The target was a SnoaL-like domain-containing protein from Orbiliaceae.

Target sequence: MSFPTESCFVSVCNGWDEGLLRHPANKFLHKFEASFAKGTMYSSAEPFGTWHTDDFTYTDELGNTTTGAEAFEKERETYKTFLSEFHHWPLYVIVKETTEGYDCFGHADLYGNYKVPGDKTVTDPEGKSWQFKSSGTWRITYRKDAKQPDGMKMSSMRLFVNALPLAAGAVKREMVPQDAMLLNAY

Starting minibinder sequence: MEKVERKLDDLTIIVLREKVKIDKGNYYLVIIIVKRPGYEDVEVGLIREDDPDADDLFSLVSN

In silico complex, binder last:
Amino acid sequence: MSFPTESCFVSVCNGWDEGLLRHPANKFLHKFEASFAKGTMYSSAEPFGTWHTDDFTYTDELGNTTTGAEAFEKERETYKTFLSEFHHWPLYVIVKETTEGYDCFGHADLYGNYKVPGDKTVTDPEGKSWQFKSSGTWRITYRKDAKQPDGMKMSSMRLFVNALPLAAGAVKREMVPQDAMLLNAY
Amino acid sequence: MEKVERKLDDLTIIVLREKVKIDKGNYYLVIIIVKRPGYEDVEVGLIREDDPDADDLFSLVSN
Repeated sequence: MSFPTESCFVSVCNGWDEGLLRHPANKFLHKFEASFAKGTMYSSAEPFGTWHTDDFTYTDELGNTTTGAEAFEKERETYKTFLSEFHHWPLYVIVKETTEGYDCFGHADLYGNYKVPGDKTVTDPEGKSWQFKSSGTWRITYRKDAKQPDGMKMSSMRLFVNALPLAAGAVKREMVPQDAMLLNAY
Repeated sequence: MEKVERKLDDLTIIVLREKVKIDKGNYYLVIIIVKRPGYEDVEVGLIREDDPDADDLFSLVSN
């Protein structure tokens, strides 16, 4: 699994497949994504500390960084506001082992349905139809924590999200004014 | 504009960056392109010039 001078794990994948999930950081991420998609993230059963170090940071695509228990809340609120359902389909992930844990860089397609009904014109690789498809790239760090069930917690997350397909569909369904969405999406 | 490119099977990952000044802040404008047969994804964002991710992201892709 290691590369010559730095222990890099590289997966070219088709979703959350077996090859991707061999690495524990990617297994953790799969659980994190599932919690995000199900809406159970940060519930009493899965509080902030289930997933994140206390000093967790989130950085958005404009370079704005927020720290702590509310760092990811604005992004979660956006998804919760517009979408009834969504699913990430990873295409590649690179994980580098570090002294403290792992550095991760990955990319996924994002499939989604709005809370407002509409045509499902996009089909994912498993044959399910969705209202829209977008994509995103993440930069995530993990800190090893032997006391945790998965041996780690997420210490930072940076997202580069293609927000235009999401925004366009929301405007088309009259969920936001067109001019407000263009100004706020980026 | 600085560029790194990495081929992984049928995927090509391209990361472009260029220094920009927005208001009084210095950033890298970062463009991430993922290509595969019949498909191209593009994401755009900013990384503060003094953020180590500006170099670390570039390094991760080029390895």

All structures and effects of sequence changes described here were computed, and none was measured.

## Mutant 1: E43V

The E43V mutant looked like a large improvement in predicted binding over the starting design. On the binder's fourth strand, E43 had hydrogen-bonded to target S135 and T137 and lain against G136 and F160. Valine kept only the F160 contact, while binder D41 picked up a hydrogen bond to S135 and binder R36 lost its salt bridge to target D109. Burying a long, charged side chain there had probably cost more than its hydrogen bonds repaid. This mutant became the incumbent, the best design so far and the parent of the next.

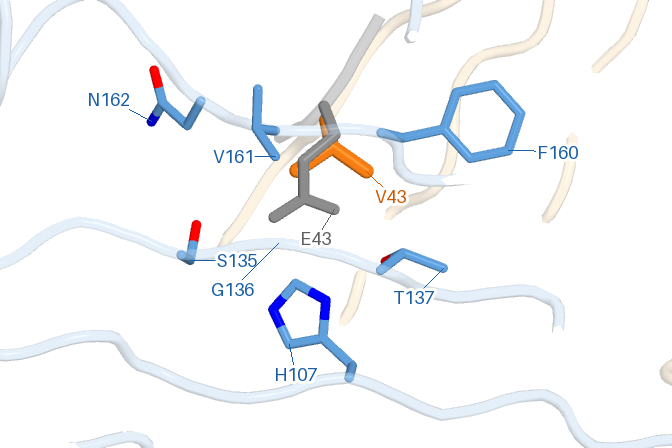
E43V near target S135, T137 and F160, with the old side chain gray, the new one orange and target residues blue. Dashes in these pictures mark polar contacts in a single prediction; the discussion ignores those that don't recur across predictions.

## Mutant 2: D51N

For the D51N variant, binding was expected to be far weaker than the incumbent's. D51, in a binder loop, had formed a salt bridge with target R158. With asparagine, similar in size but neutral, the binder could not be placed reliably on the target. The negative charge was presumably important, and D51 was retained.

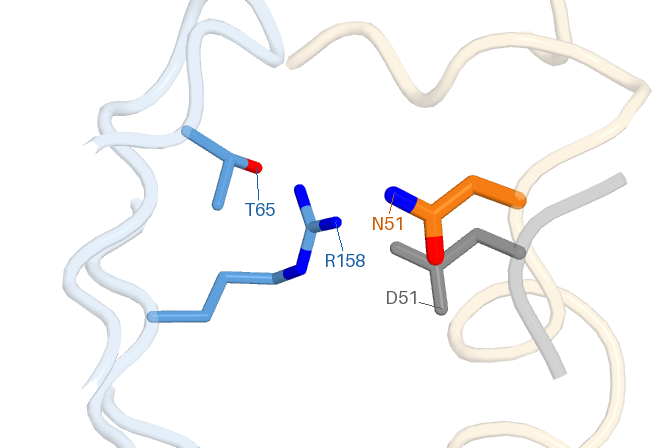
D51N with target T65 and R158.

## Mutant 3: L60R

The L60R mutation severely compromised predicted affinity. In the binder's helix, L60 had rested against target I94, D103 and F105. Arginine formed a salt bridge with D103, but lost I94 and brought its positive charge close to target K96 and R139. Repulsion and poorer nonpolar packing probably outweighed the new ion pair, and the edit was dropped.

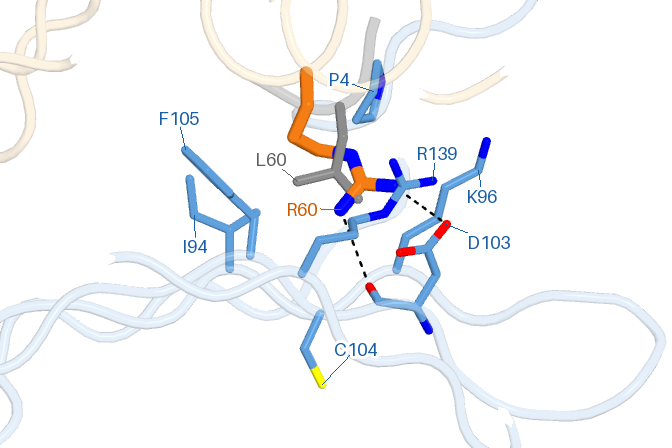
L60R among target I94, K96, D103, F105 and R139.

## Mutant 4: D41E

The D41E change seemed to do nothing to predicted binding. On the binder's fourth strand, D41 had hydrogen-bonded to target H107 and S135, close to the similarly charged D109. The longer glutamate bonded to S135 and N162 instead, and binder Y39 gained a hydrogen bond to H107. One polar arrangement apparently replaced another of similar value, and the incumbent stood.

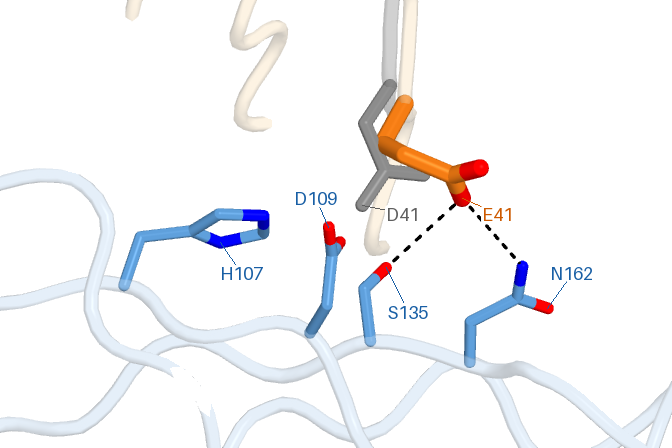
D41E with target H107, D109, S135 and N162.

## Mutant 5: D53G/V61A

The computed affinity of the D53G/V61A variant came out far behind the incumbent's. In the binder's helix, D53 had formed salt bridges with target R139 and R158, and V61 had touched target F105. The variant yielded no dependable binding geometry. Loss of the charge, loss of nonpolar bulk or destabilization of the helix by glycine could each have contributed. Neither edit was tested alone, and neither was kept.

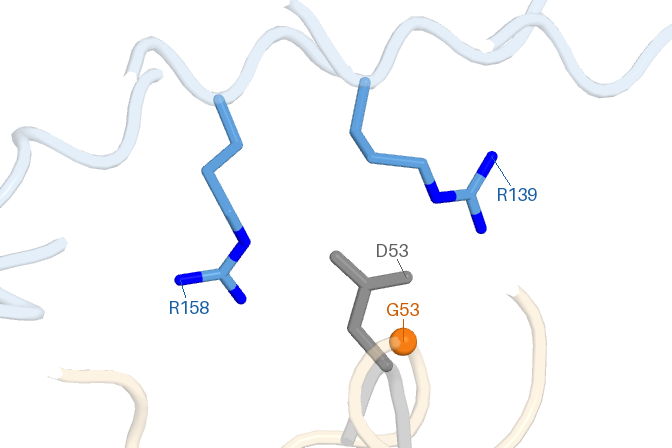
D53G beside target R139 and R158, with the variant superimposed on the earlier design's pose.

## Mutant 6: V43M

In silico, the V43M variant's affinity declined relative to the incumbent's. Binder V43 had contacted only target F160, whereas methionine also reached H107, V161 and N162. However, binder Y39 lost its contact with target L91 and its hydrogen bond to D109, and binder L11 left target V12. The longer side chain may have disturbed the fit of the surrounding strands, so valine remained.

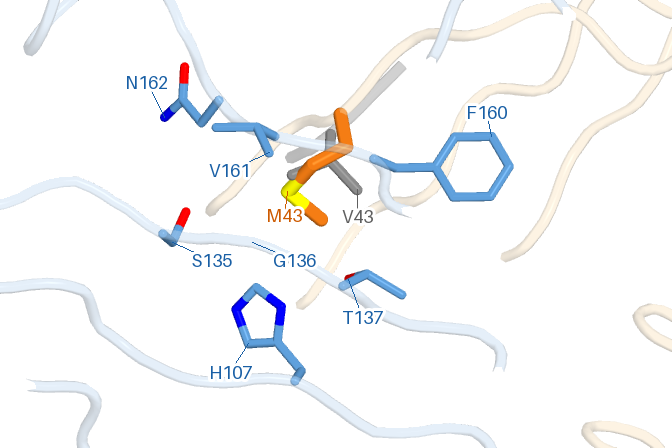
V43M with target H107, F160, V161 and N162.

## Mutant 7: R36E/L60F

The R36E/L60F mutant looked about as good as the incumbent in predicted binding. R36, on the binder's third strand, had only grazed target V12, C13 and L91, and glutamate merely brushed L91. At binder position 60, phenylalanine kept leucine's contacts with target I94, D103 and F105 and added K96, C104 and R139. Both edits appeared tolerable, although opposing effects could have cancelled. Neither was adopted.

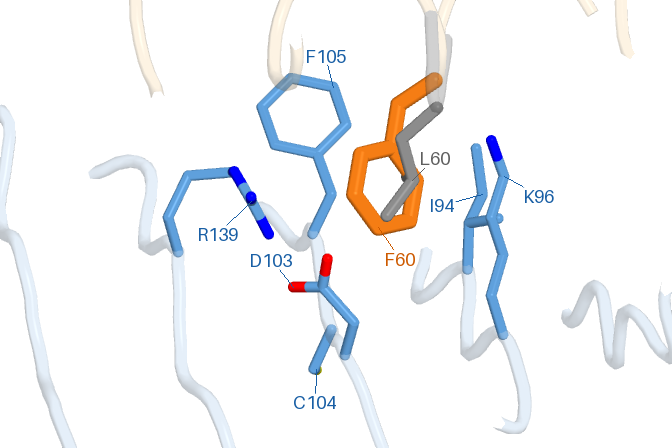
L60F among target I94, K96, D103, C104, F105 and R139.

## Mutant 8: V44K/L60I

For the V44K/L60I variant, binding was expected to be stronger than the incumbent's. On the binder's fourth strand, position 44 made only marginal contact with target E61 and F160, whether valine or lysine. Isoleucine at 60 kept the contacts with target I94, D103 and F105 and added C104, while binder I13 gained contact with F105. A snugger nonpolar cluster was a plausible cause, as was long-range attraction between the lysine and E61, but the edits were not separated. Both were carried forward in the new incumbent.

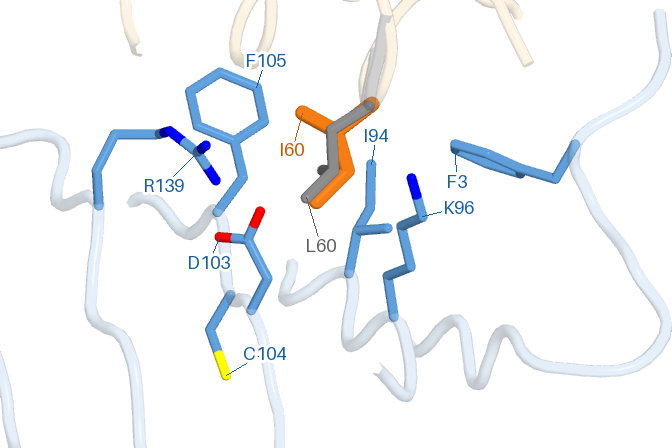
L60I among target I94, D103, C104 and F105.

## Mutant 9: V43F

The V43F mutation compromised predicted affinity. Phenylalanine spread beyond valine's contact with target F160 to H107, S135, G136, T137 and V161. Meanwhile, binder I32, V34 and Y39 lost their contacts with target T137, Y92 and L91, respectively. As with methionine, extra bulk appeared to come at the expense of neighboring packing, and the edit was discarded.

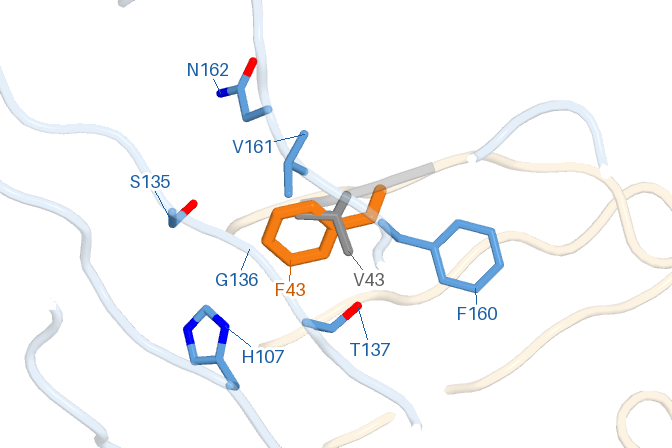
V43F with target H107, S135, G136, T137, F160 and V161.

## Mutant 10: V43N

The V43N change seemed to make no difference to predicted binding. Asparagine preserved valine's contact with target F160 and added hydrogen bonds to H107, S135 and T137, which perhaps offset the cost of burying an amide. Together with the results for glutamate, methionine and phenylalanine, this suggested that binder position 43 favored a compact, uncharged residue, whether polar or not. Valine was retained.

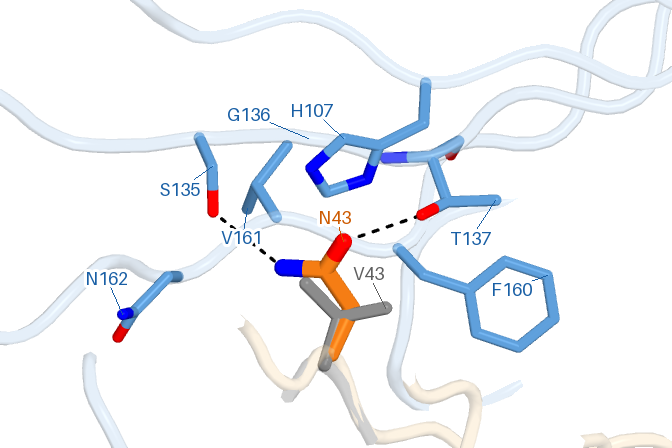
V43N with target H107, S135, T137 and F160.

## Mutant 11: L11I/D41E

The modelled affinity of the L11I/D41E variant came out even with the incumbent's. On the binder's second strand, isoleucine met target V12 and Y92 as leucine had. Glutamate at binder position 41 kept the hydrogen bond to target S135 but lost that to H107, and no longer lay near D109. The result agreed with the neutral effect of D41E alone, and the incumbent was unchanged.

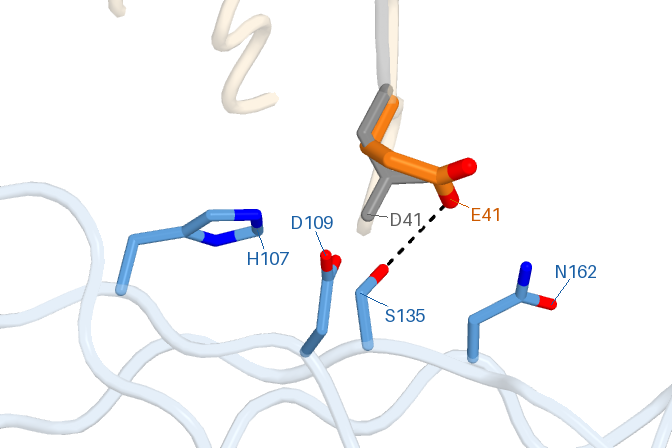
D41E with target H107, D109, S135 and N162.

## Mutant 12: Y39H/I60K

In silico, the Y39H/I60K variant's affinity fell far below the incumbent's. Y39, on the binder's fourth strand, had lain against target L91 and hydrogen-bonded to H107 and D109; the shorter histidine made no persistent contact. Lysine at binder position 60 paired with target D103, but lost I94 and C104 and approached the positive R139. This resembled L60R, although the loss of tyrosine could also have been responsible. Both edits were dropped.

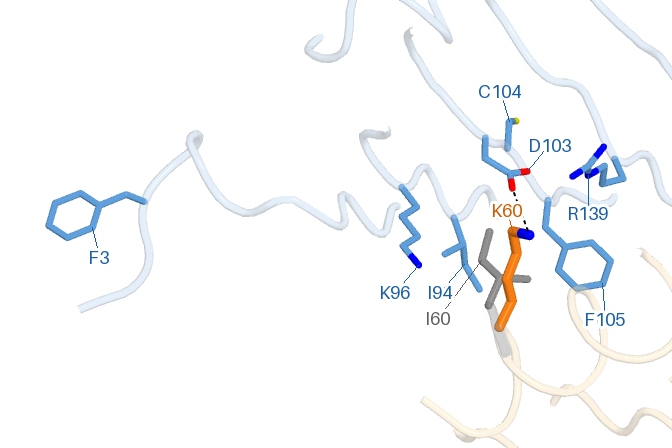
I60K among target I94, D103, C104, F105 and R139.

## Mutant 13: D9N/L46I

The D9N/L46I mutant looked like a step backward in predicted binding. D9, in a binder loop, had scarcely reached target V12, and asparagine had no consistent partner. On the fourth strand, isoleucine preserved L46's backbone hydrogen bond with target E61 and its contact with L62. Binder D53 lost some packing against target R158, but the contacts did not clearly explain the decline. Neither edit was kept.

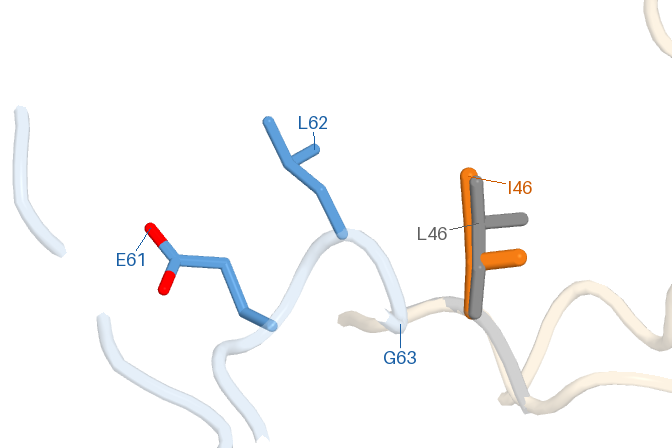
L46I with target E61, L62 and G63.

## Mutant 14: D56E

For the D56E variant, binding was expected to be on par with the incumbent's. In the binder's helix, D56 had made only glancing contact with target R139. Glutamate came near the similarly charged target D103, with no evident penalty. The position appeared peripheral, and D56 remained.

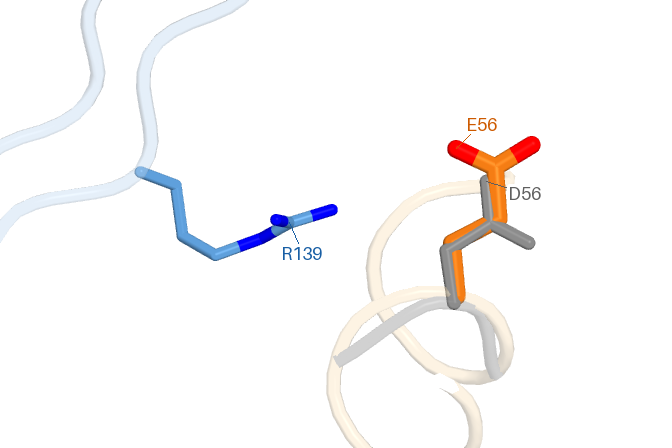
D56E beside target R139.

## Mutant 15: N63L

The N63L mutation left predicted affinity essentially intact. The binder's C-terminal asparagine had made no lasting contact with the target, whereas leucine touched target C8 and K96. Packing by a potentially mobile chain end may have been worth little, and the edit was not adopted.

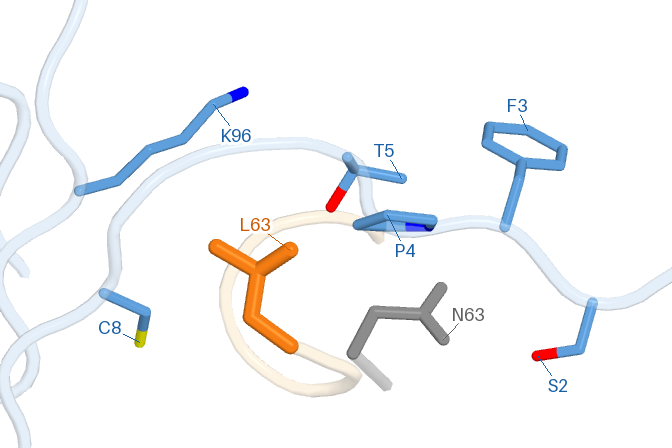
N63L near target C8 and K96.

## Mutant 16: L8I

The L8I change seemed neither to help nor to hurt predicted binding. On the binder's first strand, L8 had contacted target V10, and isoleucine touched V12 as well. Either aliphatic side chain apparently suited this nonpolar patch, and the incumbent stood.

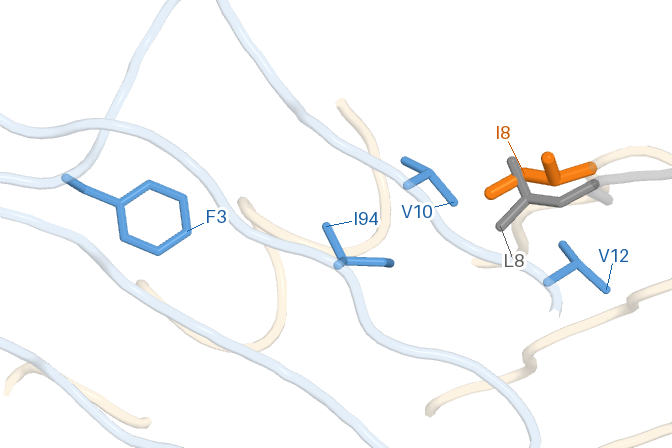
L8I near target V10 and V12.

## Mutant 17: I47Y

The predicted affinity of the I47Y variant came out level with the incumbent's. Tyrosine, on the binder's fourth strand, lay against target R158 and F160 as isoleucine had. Binder L46 and R48 gained hydrogen bonds to target G63 and N64, while binder D53 and L57 lost packing against target R158 and R139. These shifts may have balanced, and I47 was retained.

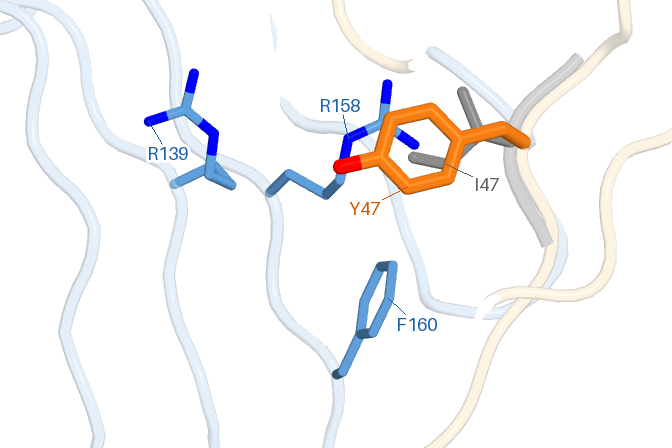
I47Y with target R139, R158 and F160.

## Final design and target preferences

The best design overall was mutant 8, carrying E43V/V44K/L60I, and it was predicted to bind far better than the starting design.

Final sequence: MEKVERKLDDLTIIVLREKVKIDKGNYYLVIIIVKRPGYEDVVKGLIREDDPDADDLFSIVSN

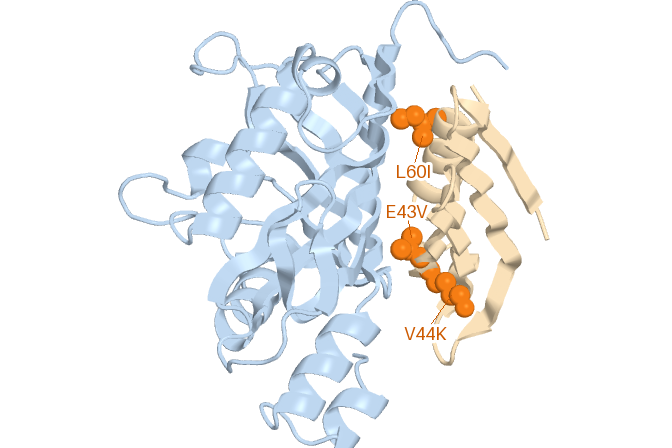
The final complex, with the target pale blue, the binder pale orange and side chains differing from the start shown as orange spheres.

The predictions favored nonpolar coverage of the target's strands. Binder L8, L11, I13 and V34 covered target V10, V12 and Y92, while binder I32, V43, I47, L57, I60 and V61 covered target I94, F105 and F160. Several of these positions were never varied, so their roles rested on modelled contacts alone. Position 43, facing F160, was best filled by a compact, neutral residue such as valine or asparagine. Position 60 suited a hydrophobic residue, with isoleucine in the best design.

Among polar contacts, the predictions favored an acid at binder position 51 opposite target R158, and probably another at 53 between R139 and R158. They also supported keeping binder Y39 against target L91, H107 and D109, though it was never edited alone. Either acid served at binder position 41 near target S135, and binder L46 joined target E61 through the backbone.

The changes to avoid were glutamate or bulky residues at binder position 43, positive charge at 60 near target K96 and R139, and neutralization of D51. Additional contacts alone did not ensure better predicted binding.